Side-chain substitutions in a minibinder against a zinc-binding loop region

The target was the zinc-binding loop region of a homing endonuclease domain-containing protein from Branchiostoma floridae.

Target sequence: MAAFYRQRPSNVQEASLRYRIVTKTFVSAEGCIIWKGARTRKGYGKMKVTSGGREETLSPHRLLYFLDSGLDNLDPTMQVSHLCHEKRCVNLAHLSLEQNVVNQQRKNCFAEKHCMGHPQHPDCIIIH

Starting minibinder, 63 residues: MTRREEALYKFVAAVQRARQNGRPLSAEDFTREELELLMEVVRENPELFEQDQFDVVRRLLRQ

Co-folded model of the target and the binder:
């Protein structure tokens, strides 16, 4: 688990991180907010964050979700899933904090191009 | 939240709106005090802010 998610950053650091994300994104025609920075081999966004003298690589969508959530910490067993199935998206309206099993269900929805429904969690946003 | 932090959050929100709406930032959206506080925060926290972020605030001050 990234140590960054064990506590909230200072207000100054939070604002700096939000600014970094905002300036490296653009809005797609489909309404996604697309990360233009570095990506993992699997296509997810990544960014380096230094806090307390240590450097960590974090995912912009997971980071932005955490900053906006007001949570004191982010449970490492939980996923921040893309409802839109765009791995680069950081639009909070397209993100959902959920257990891995729900995230796995969404992969089937994407393959079938149809949302099967997810009890107590938002429907997928199917973009074609 | 301090005045410095408020100015910083206001600035970030304005940048976000400008990028989403295609409207450029305007010096009229900020007081001179707010812009000067932003310059202070950026200079005091070099590990958190890149030089180009500072250049944007400087340009707004000159308008």
């Amino acid at each position: 688990m990234a140590a960054f998610y064990r506590q909230r950053p200072s207000n100054v650091q939070e604002a700096s991180l939000r600014y970094r994300i905002v300036t490296k994104t653009f809005v797609s025609a489909e309404g996604c907010i697309i990360w233009k920075g570095a990506r993992t081999r699997k296509g997810y966004g990544k960014m380096k964050v230094t806090s307390g003298g240590r450097e960590e690589t974090l995912s912009p969508h997971r980071l932005l979700y955490f900053l906006d959530s007001g949570l004191d910490n982010l449970d490492p067993t939980m996923q921040v899933s893309h409802l839109c199935h765009e791995k680069r998206c950081v639009n909070l309206a397209h993100l959902s904090l959920e257990q891995n099993v729900v995230n796995q269900q969404r992969k089937n929805c994407f393959a079938e191009k149809h949302c099967m429904g997810h009890p107590q969690h938002p429907d997928c946003i199917i973009i074609h | 939240m301090t005045r410095r932090e408020e100015a910083l959050y206001k600035f970030v929100a304005a940048v976000q709106r400008a990028r989403q709406n295609g409207r450029p930032l305007s010096a009229e959206d900020f007081t001179r005090e707010e812009l000067e506080l932003l310059m202070e925060v950026v200079r005091e926290n070099p590990e958190l802010f890149e030089q180009d972020q500072f250049d944007v605030v400087r340009r707004l001050l000159r308008q």

All structures and outcomes described here were predicted by computer, and none was tested in the laboratory.

The first design carried Q20R, in helix 1 of the binder, where the glutamine had only grazed target V27 and I33. It ranked lower than its parent, the starting sequence, and was dropped. The arginine kept a faint contact with V27 alone. A charged group was probably a poor neighbour for these two hydrophobic strand residues.

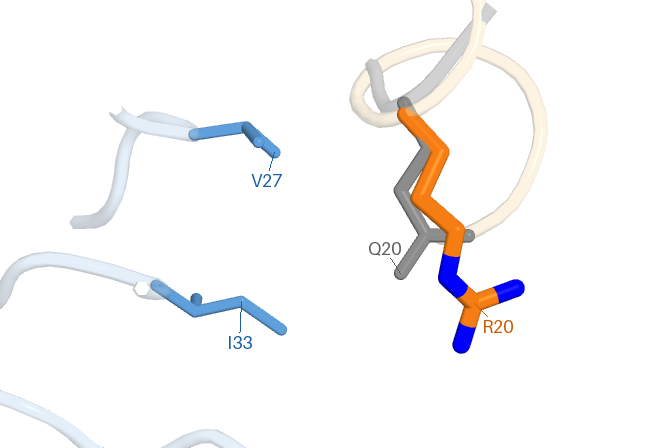
Q20R beside target V27 and I33, with the old side chain in gray, the new one in orange and target residues in blue. In every panel, a dashed line is a polar contact in that particular model; a bond that most other predictions lack is treated as absent in the text.

The substitution F49I changed a binder loop residue whose ring had rested on target V12 and S16. It was predicted to impair binding, so the parent was retained. Isoleucine reached target V12 but not S16, and although new contacts formed elsewhere, binder V12 lost touch with target Y19. The smaller, branched side chain apparently could not cover the surface that the ring had spanned.

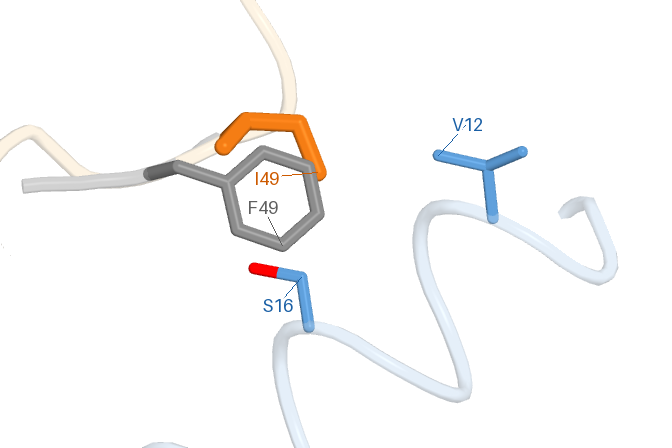
F49I with target V12 and S16.

In helix 1, V15M replaced a binder valine that lay against target Y19. This design ranked far lower and was discarded. It could not be placed on the target with confidence, so there were no reliable contacts to explain the result.

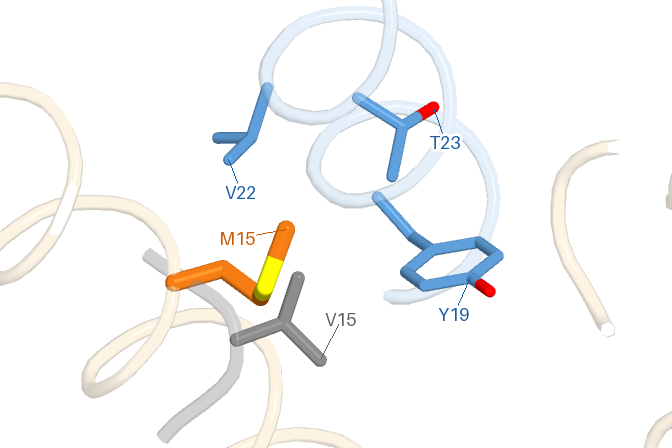
V15M near target Y19, V22 and T23.

Binder L48, in the loop, touched target V12 and Q13 and made a hydrogen bond from its backbone to target S16. Shortening it with L48V was expected to reduce affinity, and the leucine stayed. Valine preserved the hydrogen bond and the V12 contact but fell short of Q13. The lost reach seemed to outweigh gains elsewhere, which included a salt bridge from binder E50 to target R20.

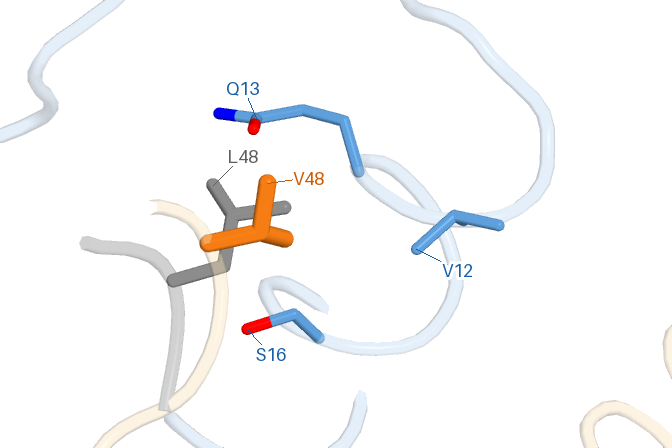
L48V alongside target V12, Q13 and S16.

V15F put an aromatic ring in place of the binder valine next to target Y19. The design ranked about level with the parent and was not adopted. Phenylalanine contacted target Y19, V22 and T23, while other contacts came and went, with binder R19 losing its hydrogen bond to the T23 backbone. These gains and losses may have cancelled. Since a ring was tolerated, size alone was unlikely to explain the methionine result.

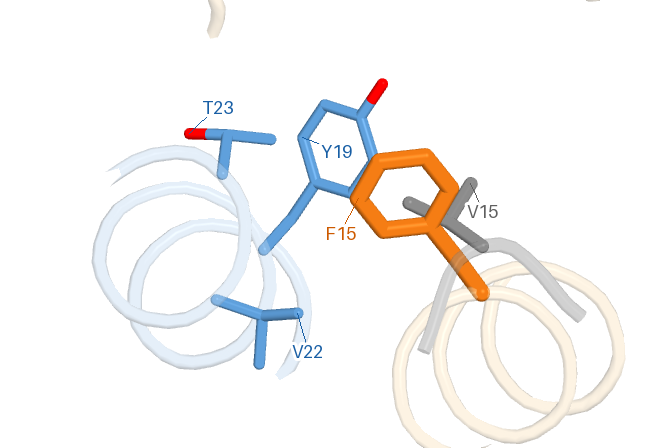
V15F with target Y19, V22 and T23.

The next design made the same exchange at binder V12, which nestled among target A15, R18 and Y19. V12F was predicted to impair binding severely and was rejected. No dependable binding arrangement emerged. A plausible explanation was that the two helices lay too close together here to admit a ring.

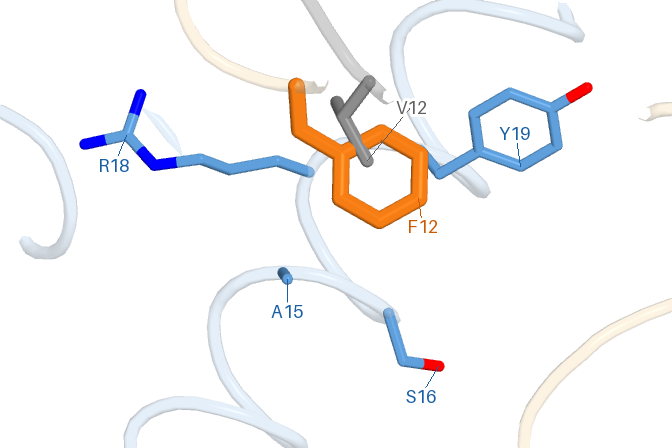
V12F among target A15, S16, R18 and Y19.

R19T altered a helix 1 arginine of the binder that touched target V22 and T23, formed hydrogen bonds to the backbone of V22, T23 and T25, and lay near target K36. The design ranked higher and became the parent. Threonine kept only the contact with V22. Removing a positive charge near the lysine, along with the cost of ordering a long, flexible side chain, may have been worth more than the hydrogen bonds.

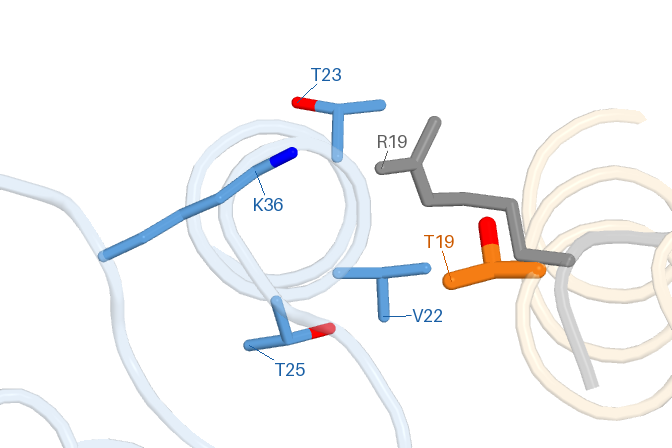
R19T with target V22, T23, T25 and K36.

On this new parent, F54P replaced a residue in binder helix 3 that had no persistent contact with the target. The substitution was expected to reduce affinity and was not kept. Proline made no lasting contact either, so the interface offered no explanation. Because proline lacks the amide hydrogen used in helical hydrogen bonds, a disturbance of the binder's own structure was one possibility.

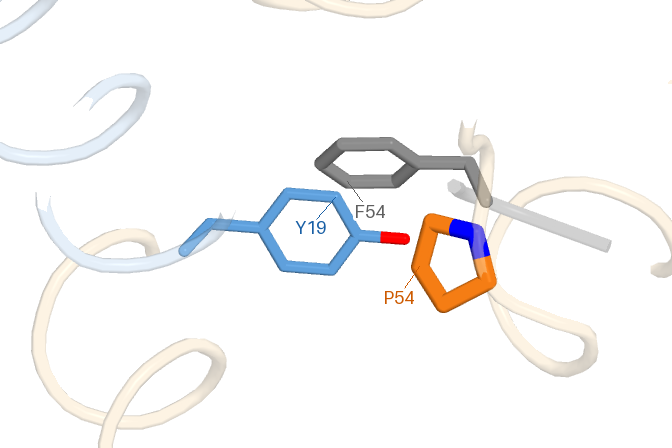
F54P, with target Y19 in view.

L48A cut the binder's loop leucine, which touched target V12 and Q13, back to a methyl group. It ranked far below the parent and was set aside. The backbone hydrogen bond to target S16 survived, but both side-chain contacts vanished, and new hydrogen bonds from binder Q53 to S16 did not compensate. Together with L48V, this suggested that the penalty grew as nonpolar surface was removed from the position.

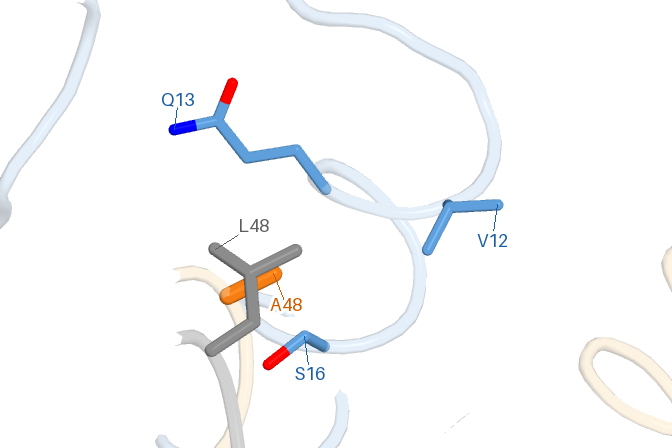
L48A beside target V12, Q13 and S16.

V56E introduced a negative charge into binder helix 3, at a valine without a regular partner on the target. The change was predicted to impair binding, and the parent stood. Glutamate also found no partner, leaving the result unexplained by contacts.

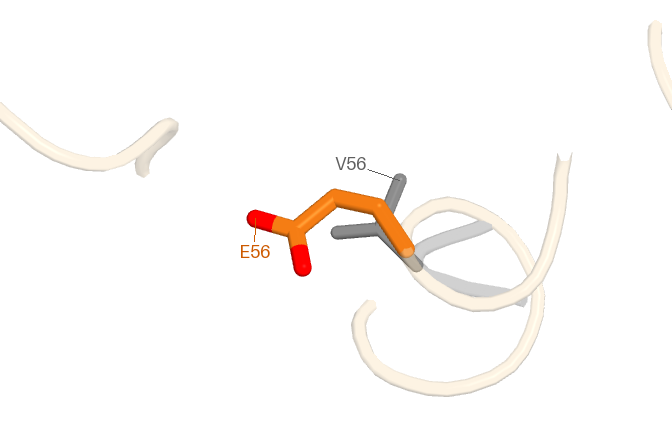
V56E, with no target residue near enough to be drawn.

V12I added a single carbon to the binder valine that sat among target A15, R18 and Y19. It was expected to reduce affinity sharply and went no further. Isoleucine touched target E14, A15 and R18 but no longer Y19, and binder E50 gained a salt bridge to target R20. Both larger residues tried here had now fared badly, which pointed to a tight fit where even a little extra bulk could shift the binder.

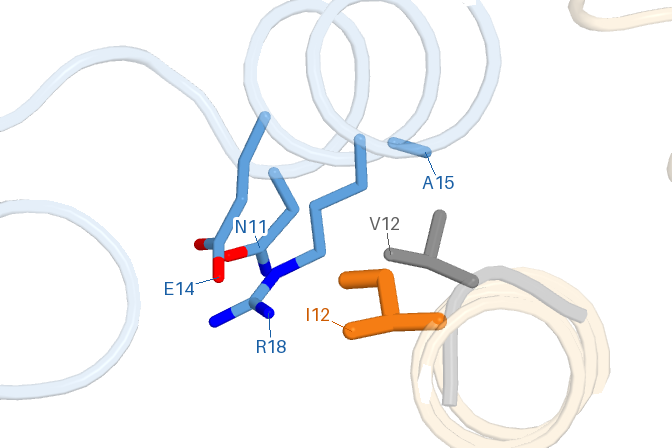
V12I with target N11, E14, A15 and R18, the parent superimposed on the new pose.

Near the start of helix 1, E5R reversed the charge of a binder glutamate that lay against target N11 and formed a hydrogen bond to it. The design ranked far lower, so the glutamate was retained. The modelled complex was too uncertain for its contacts to be read. Glutamate can accept a hydrogen bond from asparagine, whereas the arginine side chain is a donor, so an anchor for this end of the helix may have been lost.

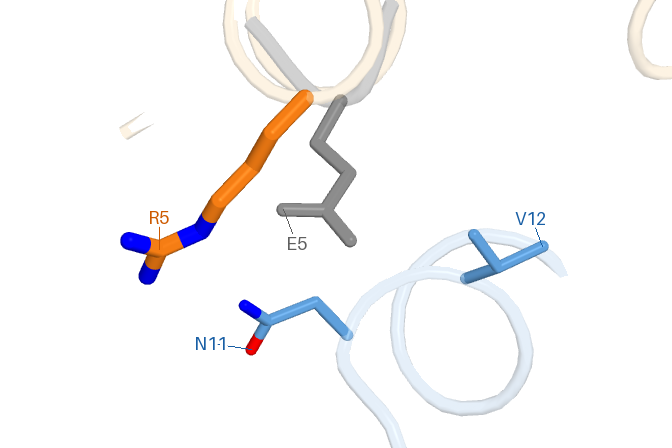
E5R with target N11 and V12, the variant superimposed on the parent's pose.

Q16M exchanged a polar side chain for a nonpolar one of similar length where binder helix 1 met target V22. It was predicted to impair binding greatly and was abandoned. Methionine still touched V22, and the contacts did not account for so large an effect.

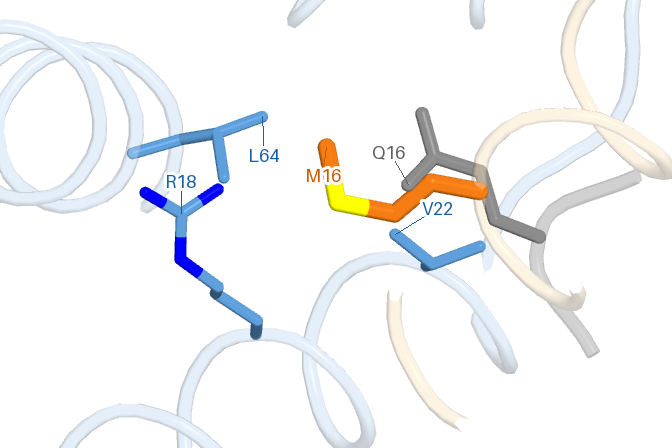
Q16M near target R18, V22 and L64.

Binder Y9, in helix 1, lay across target N11 and A15 and formed a hydrogen bond with target E14. With Y9R, the design ranked far below the parent, which remained in place. Arginine made no stable contact with the target, even though the acidic E14 might have offered a salt bridge. Loss of the flat ring against the target helix was the likely cause.

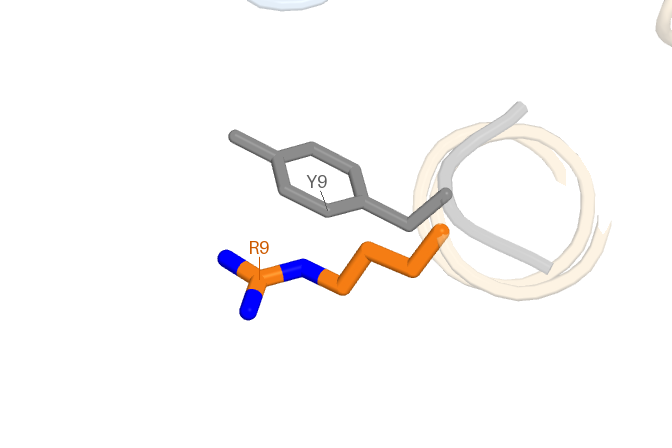
Y9R, with the parent superimposed on the new pose and no target residue close enough to show.

Y9F removed only the hydroxyl from the same binder tyrosine, the group that had bonded to target E14. This substitution was expected to enhance affinity and was carried forward with R19T. Phenylalanine rested against target N11, E14 and A15, and binder Q20 settled against target I33. Taken with Y9R, the result implied that the ring supplied the useful interaction and that the hydrogen bond was dispensable.

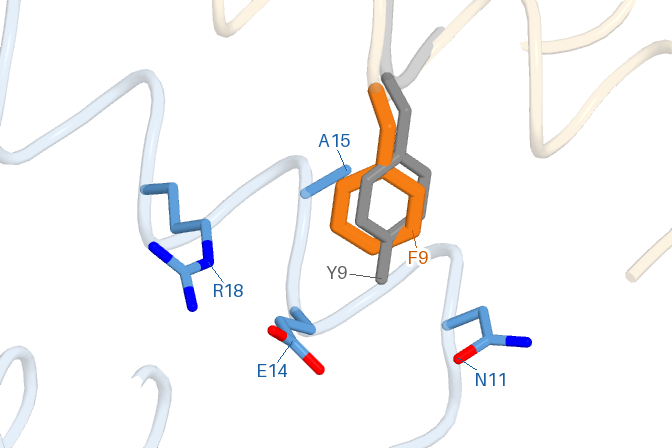
Y9F with target N11, E14, A15 and R18.

In binder helix 3, Q53A trimmed a glutamine that leaned on target Y19. The design was predicted to improve binding and took over as the parent. Alanine still touched Y19, and the neighbouring binder D52 gained a hydrogen bond to that tyrosine. The small side chain may have made room for this arrangement, and alanine's preference for helices may also have helped.

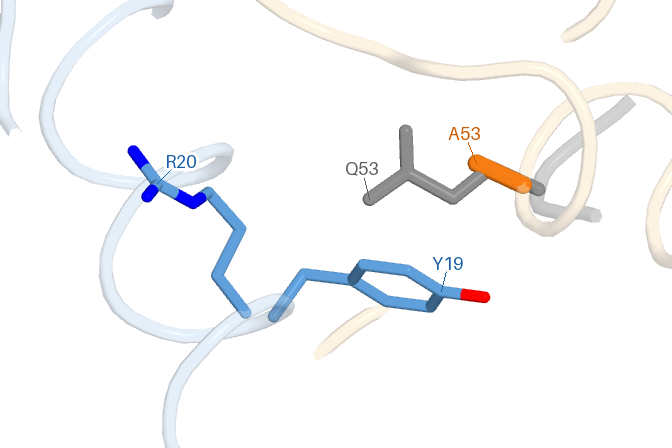
Q53A beside target Y19 and R20.

V56E was then made in this parent, in which the binder valine just brushed target Y19. The ranking was essentially unchanged, and the substitution was left out. Glutamate brushed Y19 in turn, while binder T19 lost its contact with target V22 and binder D52 lost its hydrogen bond. The same substitution had ranked lower earlier, so its effect appeared to depend on the surrounding sequence.

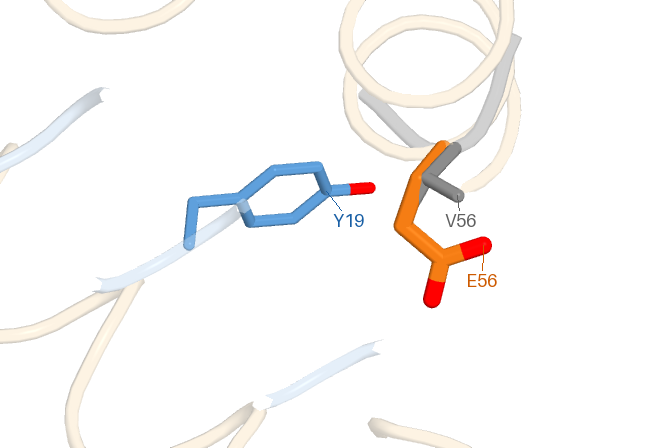
V56E near target Y19.

E50P placed a proline in the binder loop, where the glutamate had no consistent contact with the target. Predicted binding stayed about the same, and the parent was kept. Proline met target Y19 and the backbone of binder A53 formed a hydrogen bond to it, but binder L48 drew away from target V12. One set of contacts had apparently been traded for another of similar value.

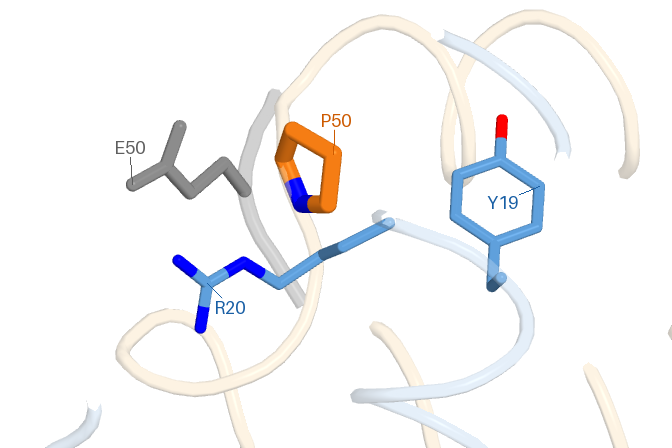
E50P with target Y19 and R20.

L60A shortened a leucine in binder helix 3 that made no sustained contact with the target. The design ranked alongside the parent and did not replace it. Alanine likewise stayed clear of the target, while binder N45 gained a contact with target V12 and the hydrogen bond from binder D52 was lost. The leucine probably contributed little to the interface.

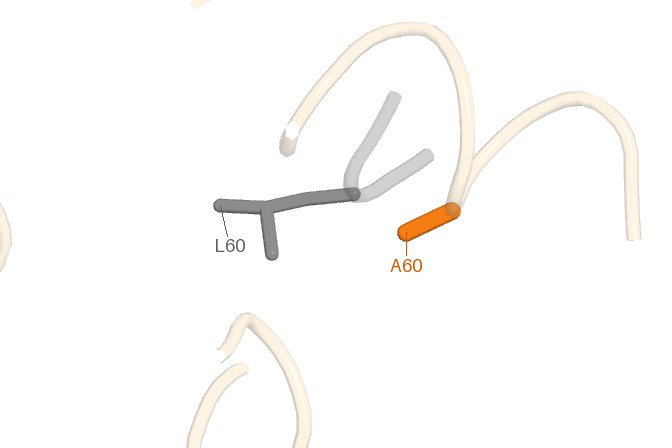
L60A, with the parent superimposed on the new pose and no target residue within drawing range.

The best design overall combined R19T, Y9F and Q53A. It ranked far higher than the starting sequence, and its interface was predicted with confidence.

Final sequence: MTRREEALFKFVAAVQRATQNGRPLSAEDFTREELELLMEVVRENPELFEQDAFDVVRRLLRQ

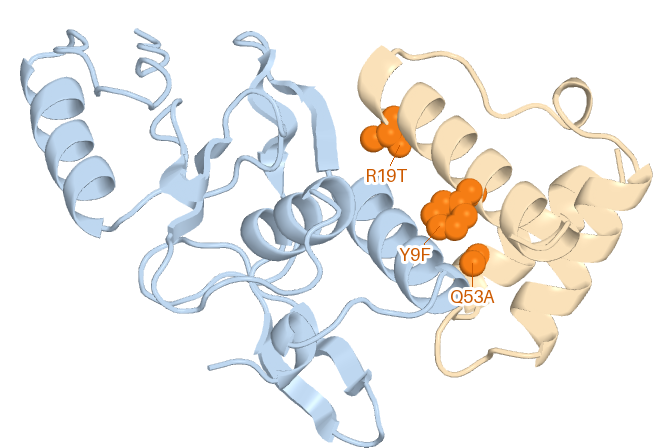
The whole final complex, with the target in pale blue, the binder in pale orange and the side chains changed by Y9F, R19T and Q53A as orange spheres.

The predictions favored a binder that laid helix 1 along the target helix from N11 to T23, with closely fitted side chains. Binder position 5 did better with glutamate, bonded to target N11, than with arginine. Position 9 called for an aromatic ring over target N11, E14 and A15, preferably phenylalanine, and position 12 for a compact valine. Position 15 accepted valine or phenylalanine, while glutamine was preferred at 16 and 20 and a short, neutral threonine at 19. Binder L8 and F11 added nonpolar contacts but were never varied.

The binder's loop and helix 3 completed the interface. Here the predictions favored the full hydrophobic side chains of L48 and F49 over target V12, Q13 and S16, and a small alanine at binder position 53 against target Y19. The binder changes to avoid were extra bulk at 12, smaller side chains at 48 or 49, arginine at 5, 9, 19 or 20, methionine at 15 or 16, and proline at 54. Glutamate at 56 was neutral at best. Because both R19T and Y9F ranked higher while giving up hydrogen bonds, a snug fit and compatible charge appeared to be better guides than the number of polar contacts.